Researcher: The target is a bacterial DUF493 domain-containing protein. Residues written without a prefix are the target's.

Target: MDEKKLNQLKAVLDETMEWPSPYVFKFIVPVDQKESLIALVGDADVSFRPSKKGNYMSITVKKHLQSSEDVITIYLRVSSIEGIISL

The binder is an antibody Fv, with H: marking the heavy chain, L: the light chain, and each chain numbered sequentially.

Starting binder, the first parent sequence: VH: EVQLVESGGGVVQPGRSLRLSCAASGFTFSKDVMHWVRQAPGKGLEWVAVILKRGSRKYYADSVKGRFTISRDNSKSTLYLQMNNLRAEDTAVYYCARLVISQSPDSSSSISQRMYWGQGTLVTVSS VL: QSVLTQPPSVSAAPGQKVTISCSGSSSNIGGSRLSWYQQLPGTAPKLLIYDATTRESGIPDRFSGSKSGTSATLGITGLQTGDEADYYCGTFDFFDAAMVFGGGTKLTVL

Predicted structure:
Amino acid sequence: MDEKKLNQLKAVLDETMEWPSPYVFKFIVPVDQKESLIALVGDADVSFRPSKKGNYMSITVKKHLQSSEDVITIYLRVSSIEGIISL
Amino acid sequence: EVQLVESGGGVVQPGRSLRLSCAASGFTFSKDVMHWVRQAPGKGLEWVAVILKRGSRKYYADSVKGRFTISRDNSKSTLYLQMNNLRAEDTAVYYCARLVISQSPDSSSSISQRMYWGQGTLVTVSS
Amino acid sequence: QSVLTQPPSVSAAPGQKVTISCSGSSSNIGGSRLSWYQQLPGTAPKLLIYDATTRESGIPDRFSGSKSGTSATLGITGLQTGDEADYYCGTFDFFDAAMVFGGGTKLTVL
């Protein structure tokens, strides 16, 4: 996810959301990256669903955040995972 | 009662300009994201532009970039669309649309979005 | 970018049930914040369902929404001739700061 899209997301969140708030992230990662994702998102409510082929996982991360900057921070952290798709 | 009332439509020749207005009432206009959405005769809905609640962030469909300008006056609860260099393919009913975004801890996304529509104003671009 | 795909038309007899599907071109928008709109002939779109499954206030419970993965379905039971309309799915993409609509589905009640 590029810097331009993250800046747009932050602007939209700043002009649409009240903070603090629960926030839901959805990711698709290769199965061998599950533990990396968990470590990067930190303390959160995490649930998983493997893909039909089993090569990827759909991961839902529910986390109570203080600001839109916290959302962007999570996206930046997880962007280091090769093959990640942020939803 | 929540109302969105568009005005300013009409028949114009290609290359000319029109300015559409949308008068909002019955809600706090400055808290909502506002859109213009158009529909050519017999066709589907086509998003045109969005303006965020403070009015400084604006985004456009590729088909109108450089020709159309969305703006808002929160003190008058009014949304605008300035349409320059009009083309035949701009012929459509233009809807003012209010996007209400709210937070729900029970939803799978924690964010809800609801769009509410005015009745539209017709713009016809014809030689 | 995101694309929402709907069948161009569906039909059924009065009193029957119909479903209208909406699927995303990517997994990031399908099913999570999707809304359904009804457009009766000559009128503006009206919100039926938001968050894929929640009925808007005043909408009869014979209209329902469901979701699976990157797709959503509008169900209409007890079809009435007044249900003849175009139906659109749509969502606001927070990353692109743009509304995305499906192509619309014309419902005919025969």
């Amino acid at each position: 996810m590029d810097e331009k899209k993250l800046n747009q997301l932050k602007a939209v969140l700043d002009e649409t959301m009240e903070w603090p708030s629960p926030y839901v992230f959805k990711f698709i990662v290769p199965v061998d990256q599950k533990e990396s994702l968990i470590a990067l998102v930190g303390d959160a409510d995490v649930s998983f669903r493997p893909s039909k082929k089993g090569n990827y996982m759909s991961i839902t991360v529910k986390k109570h955040l203080q600001s839109s900057e916290d959302v962007i921070t999570i996206y930046l952290r997880v962007s280091s995972i090769e093959g990640i798709i942020s939803l | 009662e929540v109302q969105l009332v568009e005005s300013g439509g009409g028949v114009v020749q290609p290359g000319r300009s029109l300015r559409l207005s949308c008068a909002a009432s019955g809600f706090t206009f400055s808290k909502d994201v506002m859109h213009w959405v158009r529909q050519a005769p017999g066709k589907g809905l086509e998003w045109v532009a969005v303006i965020l609640k403070r009015g400084s962030r604006k985004y456009y469909a590729d088909s109108v970039k450089g020709r159309f300008t969305i703006s808002r006056d929160n003190s008058k609860s009014t949304l605008y669309l300035q349409m320059n260099n009009l083309r035949a393919e701009d012929t459509a009913v233009y809807y003012c649309a209010r996007l209400v975004i709210s937070q729900s801890p029970d939803s799978s996304s924690s964010i809800s979005q609801r769009m509410y529509w005015g009745q539209g104003t017709l713009v016809t671009v014809s030689s | 970018q995101s694309v929402l795909t709907q069948p161009p038309s569906v039909s059924a007899a009065p009193g029957q049930k119909v479903t209208i599907s909406c699927s995303g071109s990517s997994s990031n928008i399908g099913g999570s914040r999707l809304s359904w709109y009804q457009q009766l002939p000559g009128t503006a779109p009206k919100l039926l369902i938001y968050d894929a499954t929640t009925r808007e206030s005043g909408i009869p419970d014979r209209f329902s929404g469901s979701k699976s993965g990157t797709s959503a379905t509008l169900g209409i039971t007890g079809l009435q001739t007044g249900d003849e309309a175009d139906y659109y799915c749509g969502t606001f993409d927070f990353f692109d700061a743009a509304m995305v609509f499906g192509g619309g589905t014309k419902l005919t009640v025969l």

Structures and binding effects alike are computed from modelled interfaces, not measured.

Tell me whether the variant with H:Q103T, H:I111G and L:N28I gains or loses affinity. In CDR-H3, H:Gln103 lies against Met17 and Glu18 and its side chain hydrogen-bonds to Ser21 and the backbone of Glu18, while H:Ile111 covers Met17 and Tyr23. L:Asn28, in CDR-L1, grazes Ser86 and Leu87.

Modeller: Neither; predicted affinity is essentially unchanged, so the parent sequence stays. H:Thr103 only skims Met17, Ser21 and Pro22, and the other two new residues hold no steady contact. The contacts don't explain why losing so much costs nothing.

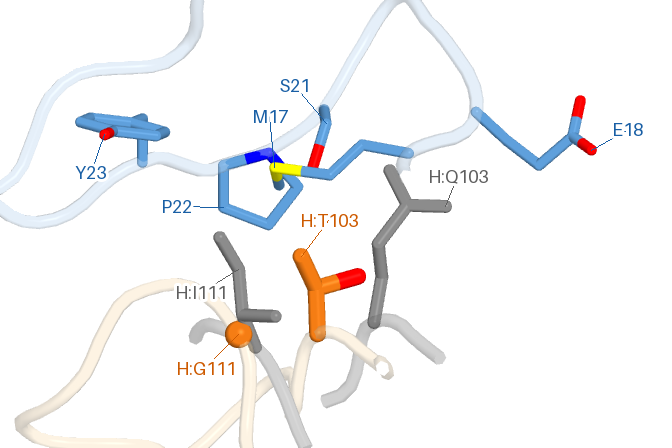
Close-up of H:Q103T and H:I111G near Met17, Glu18, Ser21, Pro22 and Tyr23, with old side chains gray, new ones orange and target residues blue. Only one of the repeated predictions is pictured each time, with dashes for its possible hydrogen bonds; the description keeps to bonds found in a majority of the models.

Researcher: I wonder if you could help me understand the effect of H:R57H on recognition. H:Arg57 sits in CDR-H2, against Ala11 on a target helix.

Modeller: Recognition is predicted to improve, and this becomes the parent sequence. H:His57 still touches Ala11, and neighbouring H:Leu52 now reaches it too. A shorter, less strongly charged side chain probably suits this small nonpolar residue better.

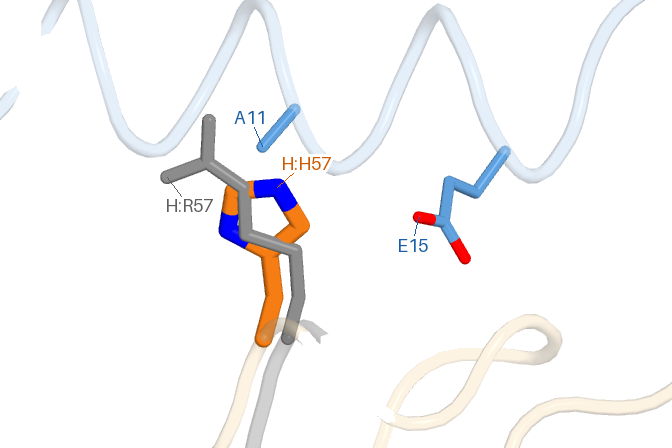
Close-up of H:R57H beside Ala11 and Glu15.

Researcher: Is the binder improved by H:I101V, H:S110T and L:F95I together? In CDR-H3, H:Ile101 touches Thr16, and H:Ser110 meets Tyr23 and hydrogen-bonds to the backbone of Val24. In CDR-L3, L:Phe95 covers Met1, Leu9 and Tyr75, while its backbone hydrogen-bonds to Gln8.

Modeller: It appears not; binding is predicted to worsen, and the parent sequence stays. H:Val101 keeps Thr16, and H:Thr110 rests on Pro22, Tyr23 and Val24. L:Ile95 keeps Met1 and its backbone bond but swaps Leu9 and Tyr75 for Lys5. Less nonpolar cover from L:Ile95 may contribute, though three substitutions came together.

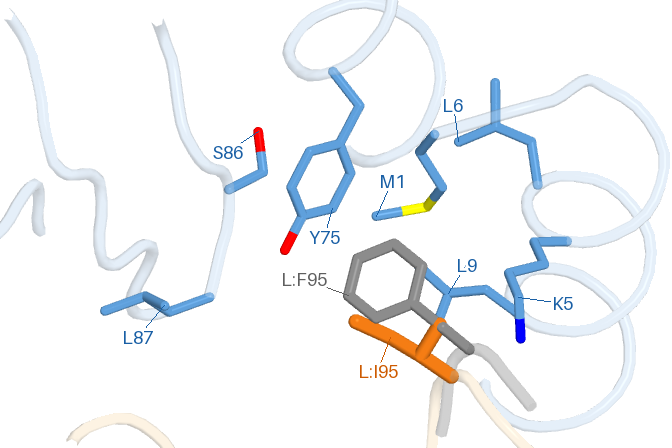
Close-up of L:F95I with Met1, Lys5, Leu6, Leu9, Tyr75, Ser86 and Leu87.

Researcher: Then take L:F95I alone, where L:Phe95 has those same contacts. Does that variant gain or lose affinity?

Modeller: It loses affinity, by prediction, so the parent sequence stays. This isolates the substitution. L:Ile95 retains Met1, Leu9 and the backbone bond to Gln8, and touches Lys5, but Tyr75 is lost. The likely reason is that the smaller side chain cannot replace phenylalanine's broad nonpolar contact.

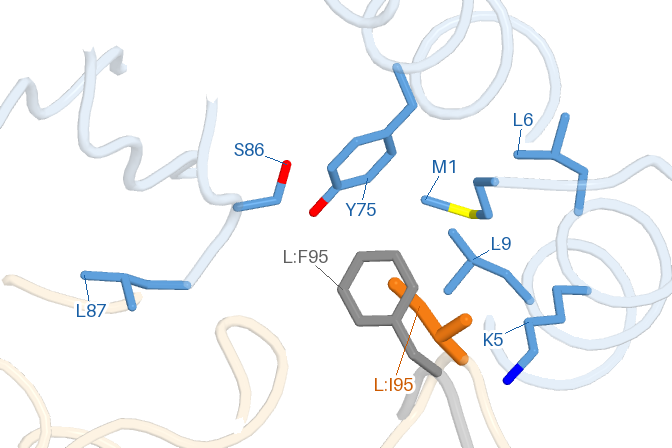
Close-up of L:F95I as a single substitution, with Met1, Lys5, Leu6, Leu9, Tyr75, Ser86 and Leu87.

Researcher: How does recognition fare when L:F95I is joined by H:S110T and H:Q113S? H:Gln113, late in CDR-H3, has no steady target contact; the other two old residues touch what they did before.

Modeller: Recognition is predicted to suffer badly, and the parent sequence stays. Tyr75 is lost again, and neighbouring L:Phe94 also lets go of Leu9 and Leu13. L:F95I probably accounts for part of the drop, given its result alone; the contacts don't settle what adds the rest.

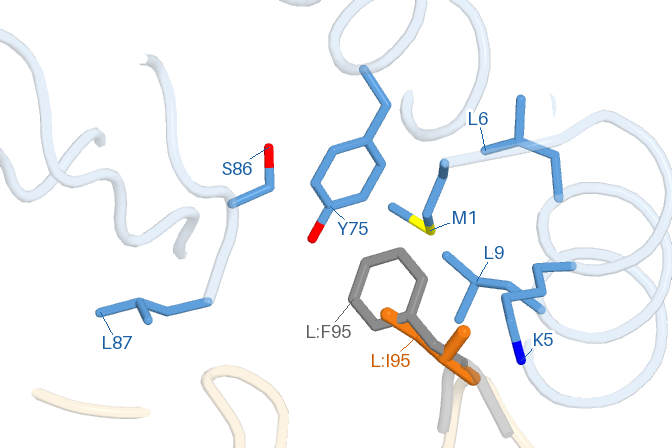
Close-up of L:F95I from this triple variant, with Met1, Lys5, Leu6, Leu9, Tyr75, Ser86 and Leu87.

Researcher: Is the binder improved by H:S56I? H:Ser56 is in CDR-H2 and just grazes Glu15.

Modeller: It appears not; no real change is predicted, and the parent sequence stays. H:Ile56 makes no steady contact. With so little touching the target before or after, there was probably little to lose.

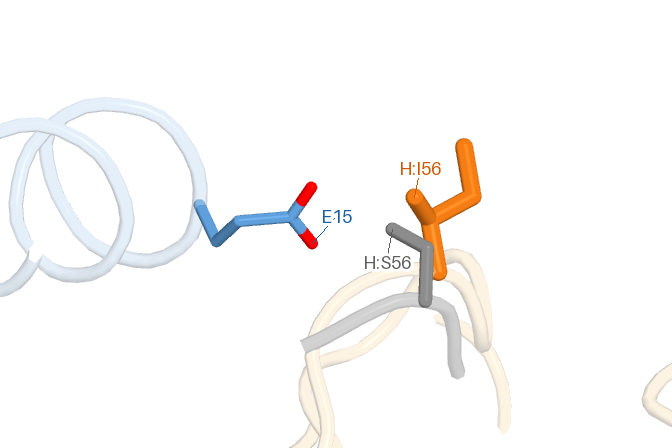
Close-up of H:S56I near Glu15.

Researcher: Does a variant with H:I111F, L:F95E and L:D96Y gain or lose affinity? H:Ile111 now touches Met17, L:Phe95 covers Met1, Leu9 and Tyr75, and L:Asp96, next to it in CDR-L3, forms a salt bridge with Lys5.

Modeller: A large loss of affinity is predicted; the parent sequence stays. None of the three new side chains can be placed reliably, so their contacts cannot be read. Removing the acidic partner of Lys5 is one plausible cause, but the substitutions are not separated.

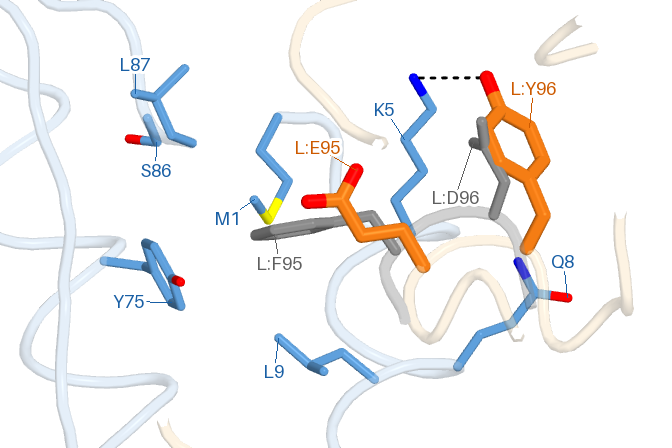
Close-up of L:F95E and L:D96Y with Met1, Lys5, Gln8, Leu9, Tyr75, Ser86 and Leu87.

Researcher: What happens to recognition with H:S109R, H:I111L and L:G31L? H:Ser109, in CDR-H3, brushes Val24, H:Ile111 touches Met17, and L:Gly31, in CDR-L1, has no steady contact.

Modeller: Recognition is predicted to suffer severely, so the parent sequence stays. Yet H:Arg109 still brushes Val24, H:Leu111 still meets Met17, and L:Leu31 touches nothing steadily. The contacts don't explain the fall.

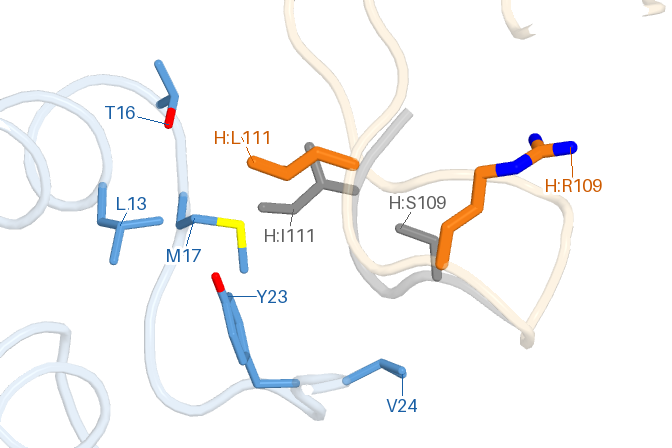
Close-up of H:I111L and H:S109R with Leu13, Thr16, Met17, Tyr23 and Val24.

Researcher: Is binding improved by H:S56Y, H:Q103M and H:D106S? H:Ser56 grazes Glu15, H:Gln103 has its contacts with Met17, Glu18 and Ser21, and H:Asp106, also in CDR-H3, skims Lys62.

Modeller: It appears not; the prediction is worse, and the parent sequence stays. H:Met103 keeps Met17 but loses Glu18 and both side-chain hydrogen bonds, while H:Tyr56 and H:Ser106 hold nothing steadily. A nonpolar side chain probably suits polar Glu18 and Ser21 poorly, though the trio cannot be untangled.

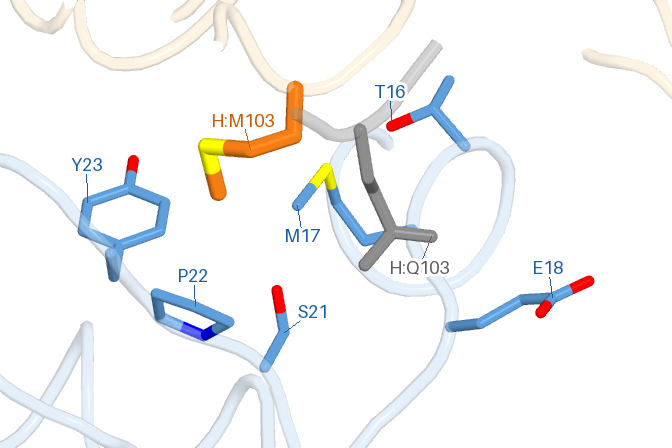
Close-up of H:Q103M with Thr16, Met17, Glu18, Ser21, Pro22 and Tyr23.

Researcher: Tell me about affinity when H:D106S is combined with H:S110T and L:D93S. H:Asp106 skims Lys62, H:Ser110 touches Tyr23 and bonds to the backbone of Val24, and L:Asp93, in CDR-L3, has no steady contact.

Modeller: It gains affinity, by prediction, and becomes the parent sequence. H:Thr110 rests on Val24 without the former hydrogen bond, and H:Ile111 picks up Tyr23. H:Ser106 and L:Ser93 make no steady contact. Threonine's extra methyl may favour Val24, but no single substitution can be credited.

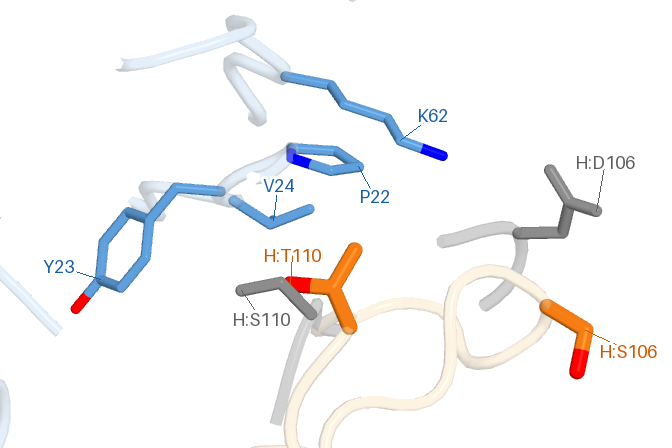
Close-up of H:S110T and H:D106S with Pro22, Tyr23, Val24 and Lys62.

Researcher: How do H:K53R, L:N28F and L:F95N affect recognition? H:Lys53, in CDR-H2, lies against Glu15 and hydrogen-bonds to it through its own backbone. L:Asn28 has no steady contact here, and L:Phe95 covers Met1, Leu9 and Tyr75.

Modeller: Recognition is predicted to suffer, and the parent sequence stays. H:Arg53 adds a side-chain hydrogen bond to Glu15's backbone, but L:Asn95 keeps only its backbone bond to Gln8, and L:Phe92 loses Val12. L:Phe28 makes no steady contact. A small polar residue at L:95 probably leaves the nonpolar patch uncovered.

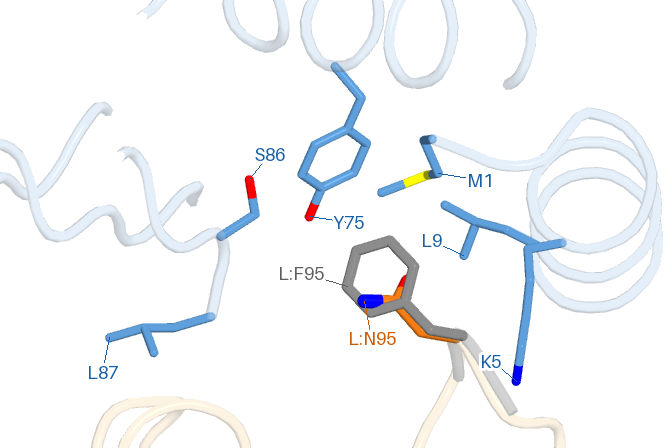
Close-up of L:F95N with Met1, Lys5, Leu9, Tyr75, Ser86 and Leu87.

Researcher: Is the binder improved by H:L52H, H:S109Q and L:S32T? H:Leu52, in CDR-H2, covers Ala11, Val12 and Glu15; H:Ser109 brushes Val24, and L:Ser32, in CDR-L1, brushes Lys26.

Modeller: It appears not; binding is predicted to be far worse, and the parent sequence stays. The new side chains cannot be placed reliably. Polar histidine is probably a poor replacement for leucine against Ala11 and Val12, but the other two substitutions may also matter.

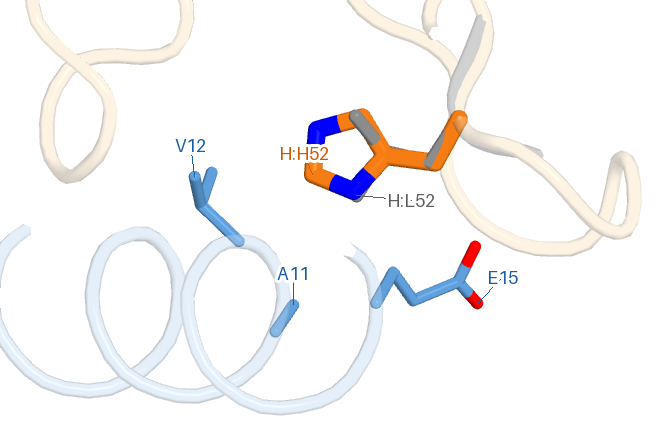
Close-up of H:L52H laid onto the earlier design's pose, with Ala11, Val12 and Glu15.

Researcher: Does affinity rise or fall with H:R54F, L:F94M and L:F95Y? H:Arg54, in CDR-H2, lies against Glu15 and bonds to it through its backbone. L:Phe94 covers Leu9, Val12 and Leu13, beside L:Phe95 on Met1, Leu9 and Tyr75.

Modeller: It falls sharply, by prediction; the parent sequence stays. H:Phe54 keeps both Glu15 contacts, but L:Met94 retains only Val12, and L:Tyr95 touches Lys5 while keeping its backbone bond to Gln8. The shrunken nonpolar contact in CDR-L3 is a likely contributor, not an isolated cause.

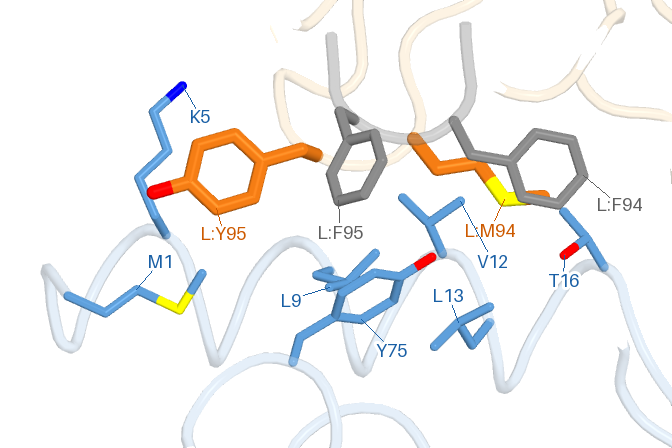
Close-up of L:F95Y and L:F94M with Met1, Lys5, Leu9, Val12, Leu13, Thr16 and Tyr75.

Researcher: And recognition with H:Y59F, H:S109T and L:F95I? H:Tyr59, in CDR-H2, touches Gln8, H:Ser109 brushes Val24, and L:Phe95 is as before.

Modeller: Recognition is predicted to suffer, so the parent sequence stays. H:Phe59 still meets Gln8 and H:Thr109 still brushes Val24. L:Ile95 keeps Met1 and Leu9 and touches Lys5, but again misses Tyr75. That loss probably contributes, since L:F95I was unfavourable alone.

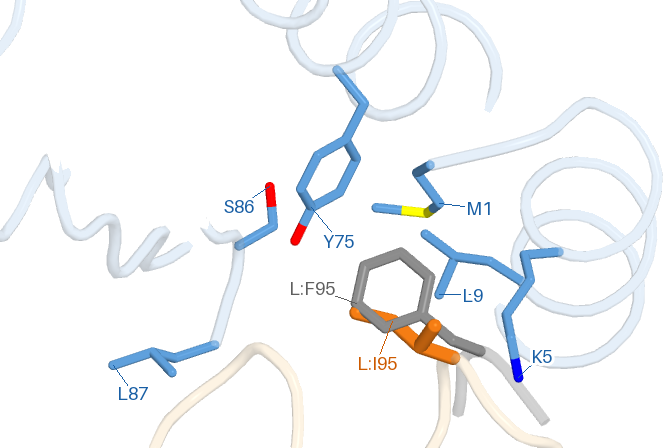
Close-up of L:F95I from this variant, with Met1, Lys5, Leu9, Tyr75, Ser86 and Leu87.

Researcher: Is the binder improved by H:K53R, H:I101L and H:S109T? H:Lys53 contacts Glu15, H:Ile101 lies on Thr16, and H:Ser109 brushes Val24.

Modeller: It appears so, with a large predicted gain, and this becomes the parent sequence. H:Arg53 keeps the old contacts and adds a side-chain hydrogen bond to Glu15's backbone. H:Leu101 lightly touches Val12 and Thr16, and H:Thr109 still brushes Val24. Nearby, H:Thr110 gains Met17 and Tyr23, while H:Pro105 exchanges its Lys62 bond for contact with Pro22. The added arginine bond may help, but the gain belongs to the trio.

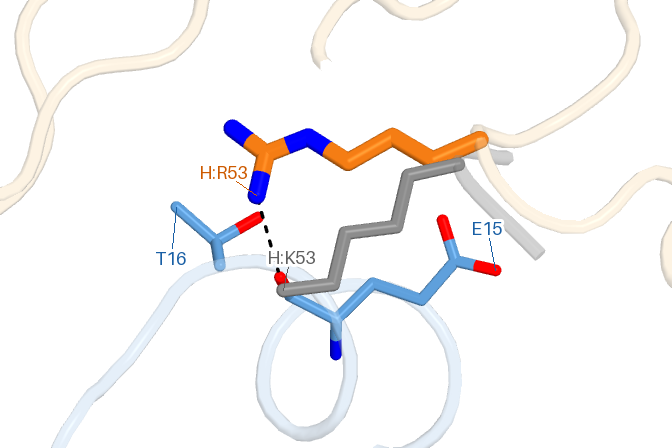
Close-up of H:K53R with Glu15 and Thr16.

Researcher: Does affinity change with H:P105E, H:I111G and L:N28I? H:Pro105 rests on Pro22, H:Ile111 on Thr16 and Met17, and L:Asn28 now on Ile85.

Modeller: A large loss is predicted, and the parent sequence stays. H:Glu105 only skims Pro22; H:Gly111 and L:Ile28 make no steady contact. H:Arg54 gains a salt bridge with Glu15, evidently without compensating. A charged residue against Pro22 is a plausible problem. H:I111G and L:N28I carried no predicted cost in the first variant, so their share here is uncertain.

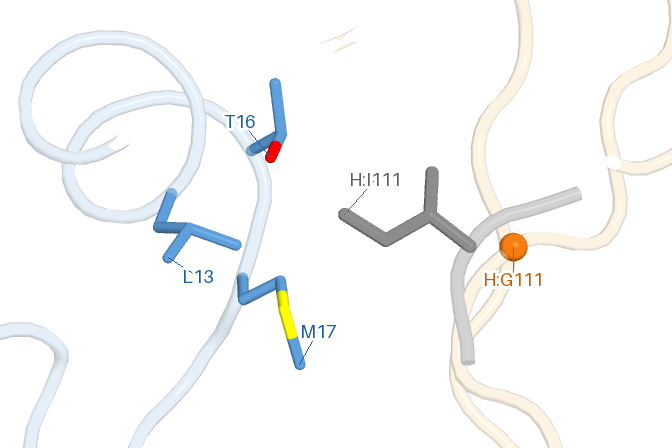
Close-up of H:I111G with Leu13, Thr16 and Met17.

Researcher: Which sequence is best overall?

Modeller: The parent sequence that stands at the end, predicted to bind far better than the start. It carries H:K53R, H:R57H, H:I101L, H:D106S, H:S109T, H:S110T and L:D93S.

Final binder: VH: EVQLVESGGGVVQPGRSLRLSCAASGFTFSKDVMHWVRQAPGKGLEWVAVILRRGSHKYYADSVKGRFTISRDNSKSTLYLQMNNLRAEDTAVYYCARLVLSQSPSSSTTISQRMYWGQGTLVTVSS VL: QSVLTQPPSVSAAPGQKVTISCSGSSSNIGGSRLSWYQQLPGTAPKLLIYDATTRESGIPDRFSGSKSGTSATLGITGLQTGDEADYYCGTFSFFDAAMVFGGGTKLTVL

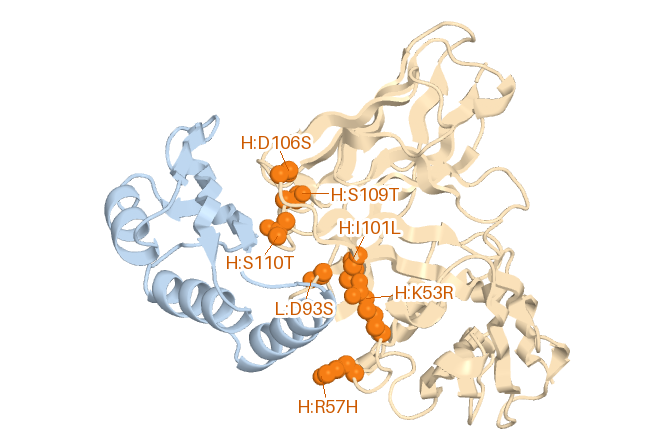
The whole final complex, target pale blue and binder pale orange, with side chains that differ from the start as orange spheres.

Researcher: So what does this target want from a binder?

Modeller: The predictions most clearly favor phenylalanine at L:95, over Met1, Leu9 and Tyr75. Isoleucine is worse there even alone, and no variant with asparagine, tyrosine or glutamate did well. Histidine at H:57, beside Ala11, is the other choice supported in isolation.

Elsewhere the advice is more tentative. Nonpolar side chains look suitable at H:52 and L:94, facing the helix around Val12, and an acid at L:96 can pair with Lys5. Arginine at H:53 can engage Glu15, though it appeared in both a losing and a winning combination. Threonine at H:110 suits the Tyr23 and Val24 strand in the best design. Glutamine at H:103 offers polar contacts to Glu18 and Ser21, but losing them was not always costly.

Avoid trimming or adding polarity at L:95. Be wary of a charge at H:105 and of bulky polar residues at H:109, since those combinations fared badly. H:56 seems to matter little: isoleucine there changes almost nothing.